# Reshaping a minibinder against Rpo11

The surface this binder covered was a long hydrophobic strip, running from a hollow between the target's strands and helices out along one extended helix, with charged residues at its edges. It belongs to Rpo11, a subunit of archaeal DNA-directed RNA polymerase. The binder, 66 residues long, laid two helices against it.

Target sequence: MEVSLIERDEKGVTIKVKGEDISVLNILQHEIAKYESVDIVGVAQRHYLIPEYEFRVSMKHEGDDPFKIVEEAVGNVLKVVRSMKEEVSSIVSSSSNNNNSNSSSRGNGNGSK

Starting binder: PSIKEKILIKLFKLLDILRMNLEQYLKIKKMKDSGLLKMYKKIFDQLADEFEEEFEEIVEESKKNN

In silico complex, binder last:
């Protein structure tokens, strides 16, 4: 994936992204759209056969920093990754704890021989 | 490239790796294979720690150039 800044103006930035996997742009757009300070966030492909995309973030107010919004949005995705780390640990711990005695109601003698 | 542009490039690259890990996790979780999850946990814990360190470095760089 290649990323470059195409345009920077008083309200926002436009970023060119070259690559086959645009799902990262959809994730970022979704996260950025949650911010009240964001006016417009969008992804556009100029030509369907060319894997080049333009990603635009513009702020409602000139003093707001679109680069900080992108930074914060990436941080939010990282928080999701951290919650997955915790979920995996919980699943692994549950498997280990279930290795010993079964409840007498199941008995393991359910006839699966 | 400007410092802000360099920071933006780093954030996009990190986000792409995070996306790949989210997709891999969801695939393994759907398989409901606790053996695969145990193996993936070791790798994933290591990667998550590295991602946090990389993100913190990017944020620190951004603050210095603000």

Each candidate was made from the best design so far, called the parent, and compared with it. All structures and outcomes here were computed, and none was tested experimentally.

## P1->Q

Predicted affinity rose with P1->Q, at the binder's N-terminus. Proline had made no consistent contact with the target, and glutamine only grazed target L5. Binder L8 also came to rest against L5, while binder F44 lost contact with target K85. These small shifts offered no clear explanation. The candidate became the parent.

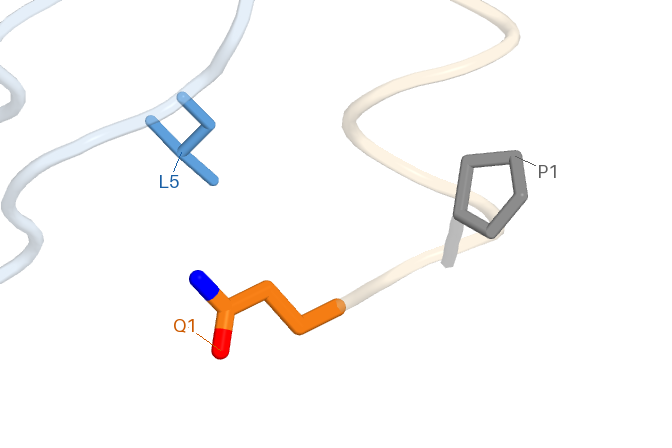
P1->Q beside target L5, with the old binder overlaid on the new pose, the old side chain in gray, the new one in orange and target residues in blue. In every panel, a dashed line is a polar contact in that particular model; the description keeps to bonds found in a majority of the models.

## F12->Y

The calculation strongly disfavored F12->Y. In the binder's first helix, F12 had nestled among target V3, I15, V17, L25 and L28, whereas the tyrosine version could not be placed reliably. Tyrosine adds only a hydroxyl, but burying that polar group in such an oily hollow was probably costly. The parent was kept.

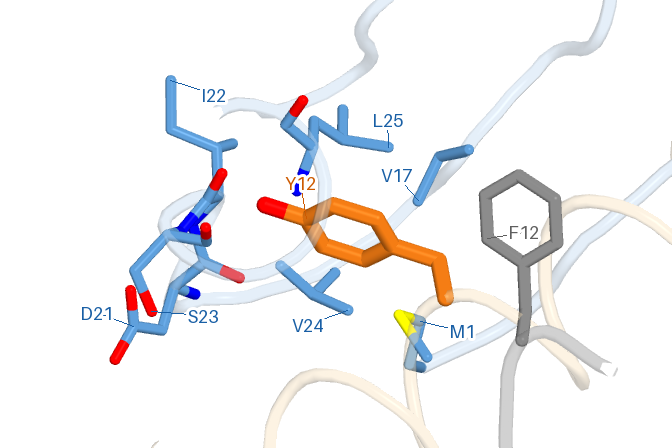
F12->Y overlaid on the parent's pose, near target V17, D21, V24 and L25.

## L11->F

One position earlier, L11->F was predicted to be very harmful and was dropped. Leucine had lain against target E71 and V74 on the long helix. With phenylalanine, no dependable binding arrangement emerged, suggesting too little room for a rigid ring.

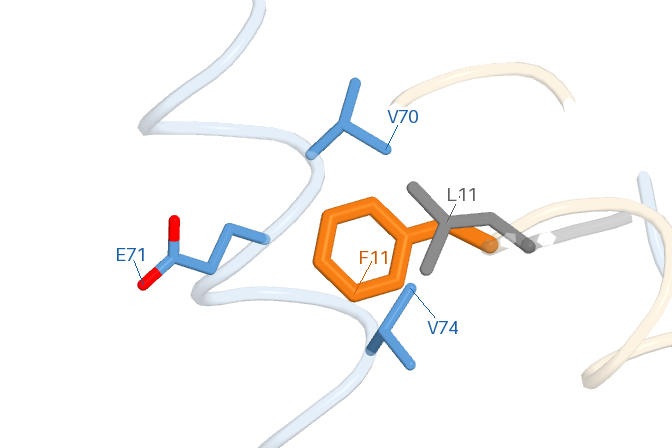
L11->F beside target V70, E71 and V74.

## E52->Y + F55->K

Predicted affinity fell steeply with E52->Y + F55->K, in the binder's second helix. Binder E52 had touched target L78 and formed a salt bridge with R82, while binder F55 had covered target E71, V74, G75 and L78. The candidate's placement was uncertain, and it was discarded. Losing either the charge pair or the hydrophobic cover could have been responsible.

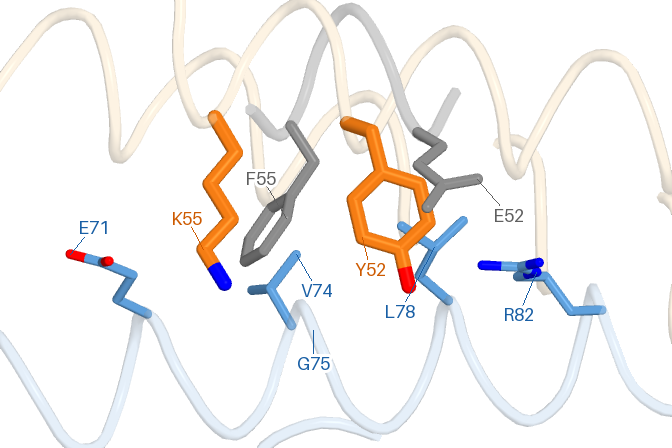
E52->Y + F55->K overlaid on the parent's pose, with target E71, V74, G75, L78 and R82.

## E52->W

The single substitution E52->W was predicted to be highly deleterious, so the parent stayed. Tryptophan could not reproduce glutamate's salt bridge to target R82, and the modelled complex was unreliable. Both candidates with an aromatic residue here fared badly, consistent with a preference for a slimmer, acidic side chain.

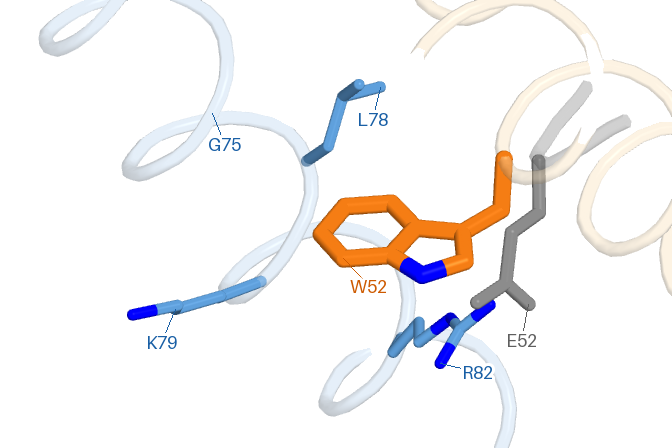
E52->W near target G75, L78, K79 and R82.

## K4->L

Near the start of the first helix, K4->L lowered predicted affinity and was not kept. Lysine had rested on target F67, close to the positive charge of target R8. Leucine touched both residues and removed the apparent repulsion, so the contacts did not explain the decline.

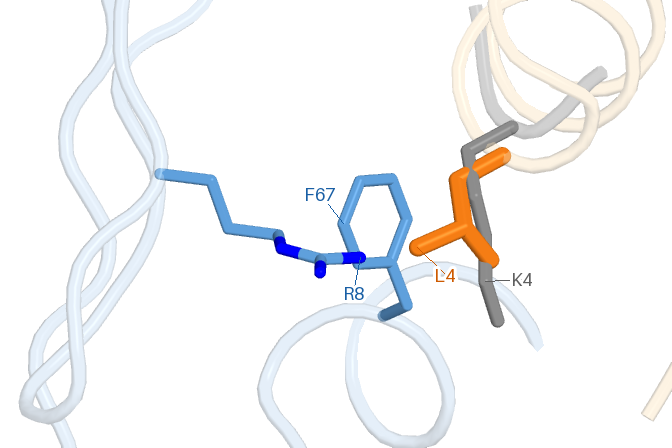
K4->L beside target R8 and F67.

## D45->Q

Predicted affinity was much lower with D45->Q, in the second helix. Aspartate had leaned on target K85, and glutamine kept that contact while adding a hydrogen bond. However, binder D49 switched its salt bridge from target K85 to R82, binder Y25 lost its hydrogen bond to target E87, and binder K38 left target V92. Removing a negative charge beside K85 may have unsettled this region. Aspartate was retained.

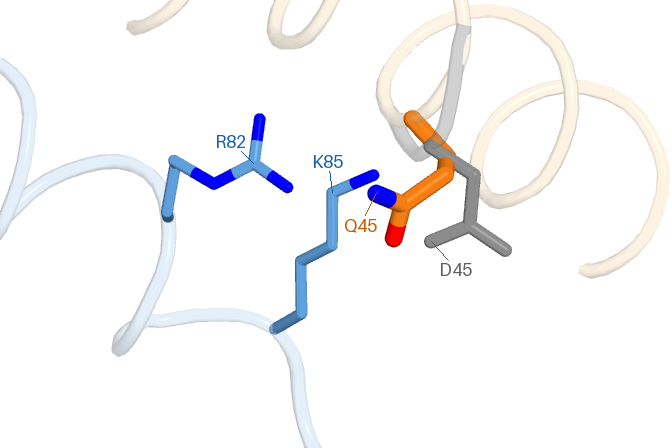
D45->Q with target R82 and K85.

## L11->I

The substitution L11->I was predicted to be highly beneficial and gave the next parent. Isoleucine touched target E71 and V74, just as leucine had. Elsewhere, binder E5 traded a hydrogen bond to the backbone of target L5 for a salt bridge with R8 and contact with F67. Binder F12 reached target F55, while binder L8 and L15 gave up some packing.

Isoleucine is the same size as leucine but branches nearer the backbone. That shape may have seated the helix better without the bulk of phenylalanine.

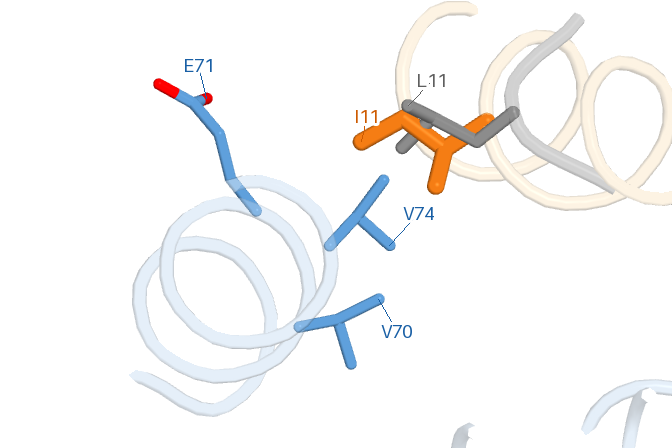
L11->I against target V70, E71 and V74.

## D16->I

Midway along the first helix, D16->I was disfavored by the calculation and set aside. Aspartate had touched target M1 and hydrogen-bonded to its backbone. Isoleucine preserved the contact, but its hydrocarbon side chain could not supply the bond, a plausible reason for the decline.

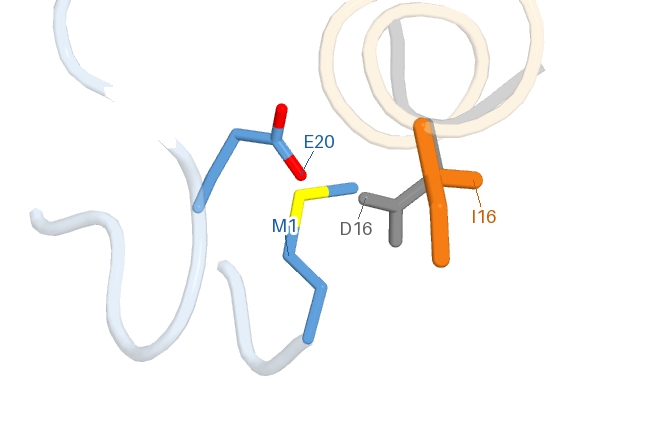
D16->I near target M1 and E20.

## D16->Y + F51->W

Together, D16->Y + F51->W caused a large drop in predicted affinity, leaving the parent unchanged. Binder D16 had bonded to target M1, and F51, in the binder's second helix, had fitted against target V74, L78 and V81. With both enlarged, the binder found no convincing position. Crowding was possible at either site.

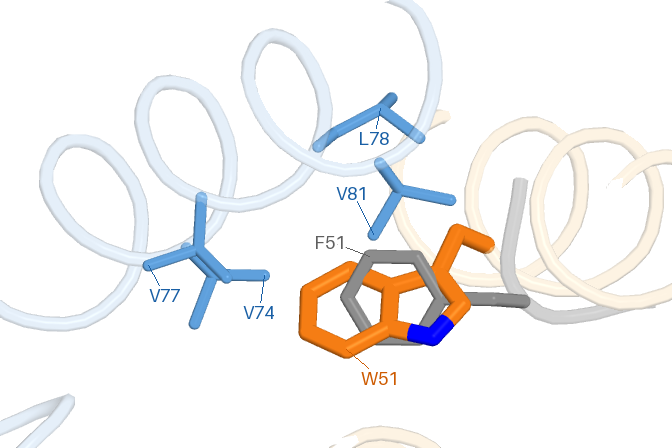
F51->W among target V74, V77, L78 and V81.

## L8->W

In the first helix, L8->W was predicted to be severely harmful and was rejected. Tryptophan met the same target residues as leucine: V13, I15, F67 and V70. Nearby, though, binder E5 lost target R8 and F67, and binder I9 lost target V3. The large ring may have wedged its neighbors away from the surface.

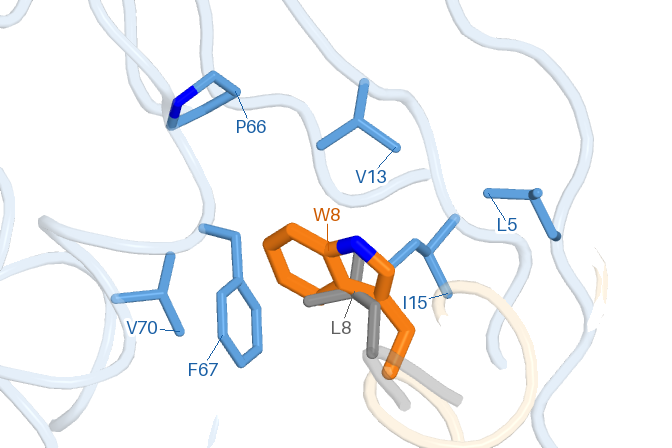
L8->W among target V13, I15, F67 and V70.

## D16->E

With D16->E, predicted affinity fell sharply, and the parent stood. Glutamate still touched target M1 but lacked aspartate's hydrogen bond to its backbone. The longer side chain also put its negative charge near target E20, probably adding repulsion to the cost of the missing bond.

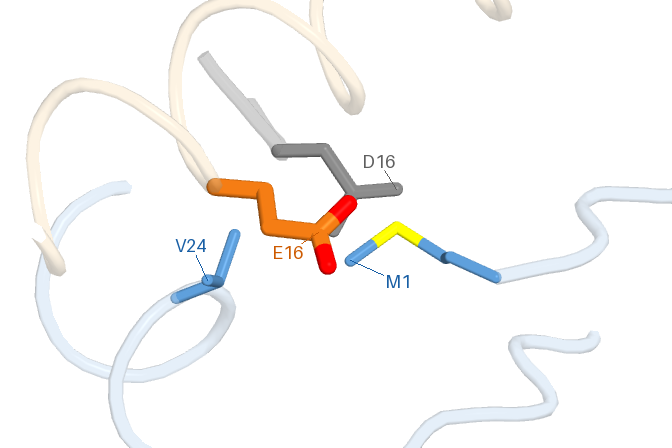
D16->E with target M1 and V24.

## D16->S + L37->K

The pair D16->S + L37->K was predicted to be helpful and was carried forward. Serine exchanged aspartate's contacts with target M1 for hydrogen bonding to target E20, which also gained a salt bridge with binder R19. In the second helix, L37 had only skimmed target I91, V92 and S95. Lysine settled against I91 and S95 and hydrogen-bonded to the latter.

A small, uncharged polar residue plausibly suited the acidic E20, and lysine offered both a hydrocarbon stem and a polar tip. Neither substitution was tried alone, so the credit could not be divided.

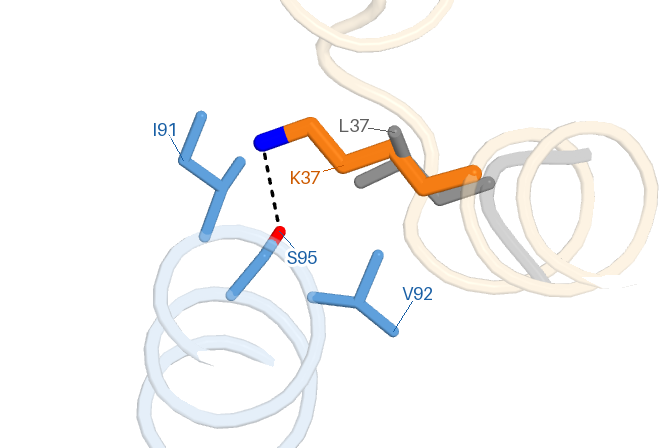
L37->K beside target I91, V92 and S95.

## R19->L + L22->K

The first-helix combination R19->L + L22->K was heavily disfavored by the calculation and went no further. Binder R19 had touched target V24 and paired with E20, whereas leucine met target D21 and I27. Binder L22 had rested on target M84, which lysine hardly reached. Binder S16 also lost its backbone hydrogen bond to E20. The broken polar network, the poorer hydrophobic fit or both could have mattered.

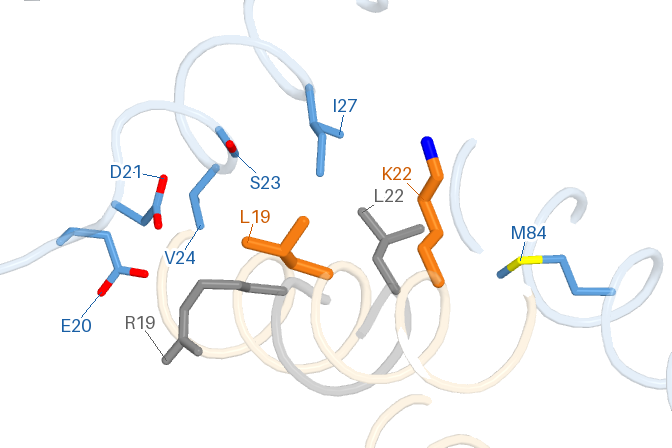
R19->L + L22->K with target E20, D21, V24, I27 and M84.

## F55->Y

In the binder's second helix, F55->Y was predicted to be roughly neutral and did not replace the parent. Phenylalanine had covered target E71, V74 and G75. Tyrosine kept V74 and G75, reached L78 and hydrogen-bonded to the backbone of E71. Having a polar partner may have made the hydroxyl tolerable here.

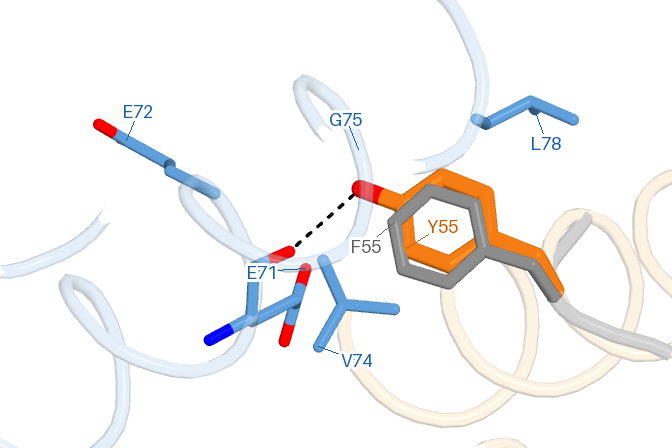
Binder F55->Y against target E71, V74, G75 and L78.

## L18->R + S62->D

Predicted affinity was far lower for L18->R + S62->D, and the pair was discarded. In the binder's first helix, L18 had touched target V24 and V77, and in its second, S62 had hydrogen-bonded to target E71. No trustworthy arrangement emerged for the candidate. Placing a charge between valines or an acid beside glutamate could each have hurt.

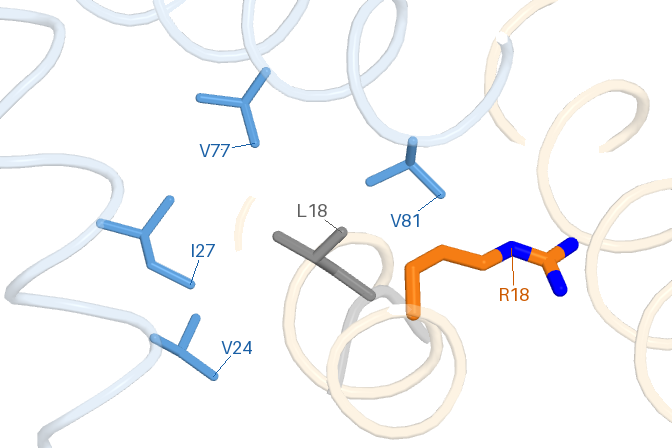
L18->R among target V24, I27, V77 and V81.

## What Rpo11 wants from a binder

The best design carried P1->Q + L11->I + D16->S + L37->K. Its predicted affinity was far higher than that of the starting binder, and its interface was modelled with confidence.

Final binder: QSIKEKILIKIFKLLSILRMNLEQYLKIKKMKDSGLKKMYKKIFDQLADEFEEEFEEIVEESKKNN

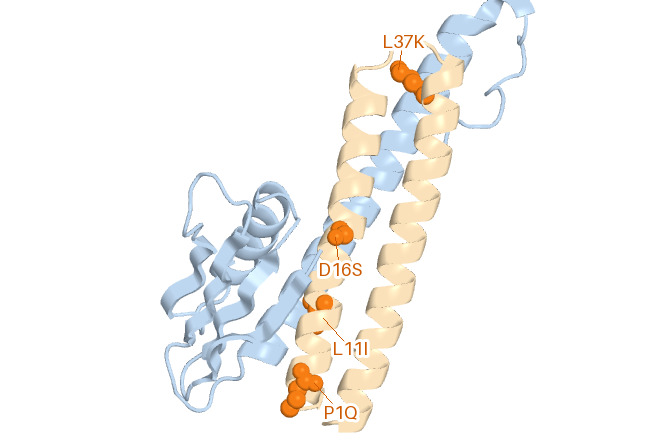
The whole final complex, with the target in pale blue, the binder in pale orange and side chains that differ from the start as orange spheres.

The predictions favored a hydrophobic core of closely matched shape. On the binder's first helix, that meant leucine at 8, isoleucine at 11 and phenylalanine at 12, with L18 and L22 continuing the strip. On the second, F51 and either phenylalanine or tyrosine at 55 covered the target's long helix.

Around that core, they favored keeping binder K4 and acidic residues at 45 and 52, near target K85 and R82. Paired substitutions gave less direct support for a small polar residue at 16 and arginine at 19, both facing target E20, and for lysine at 37 beside target S95. Glutamine was preferred to proline at the N-terminus.

The calculation disfavored large rings at binder positions 8, 11 and 52, a hydroxyl on the ring at 12, and isoleucine or glutamate at 16. Candidates that put a charge into the hydrophobic strip, at 18, 22 or 55, were also predicted to bind much more weakly, although each carried a second substitution.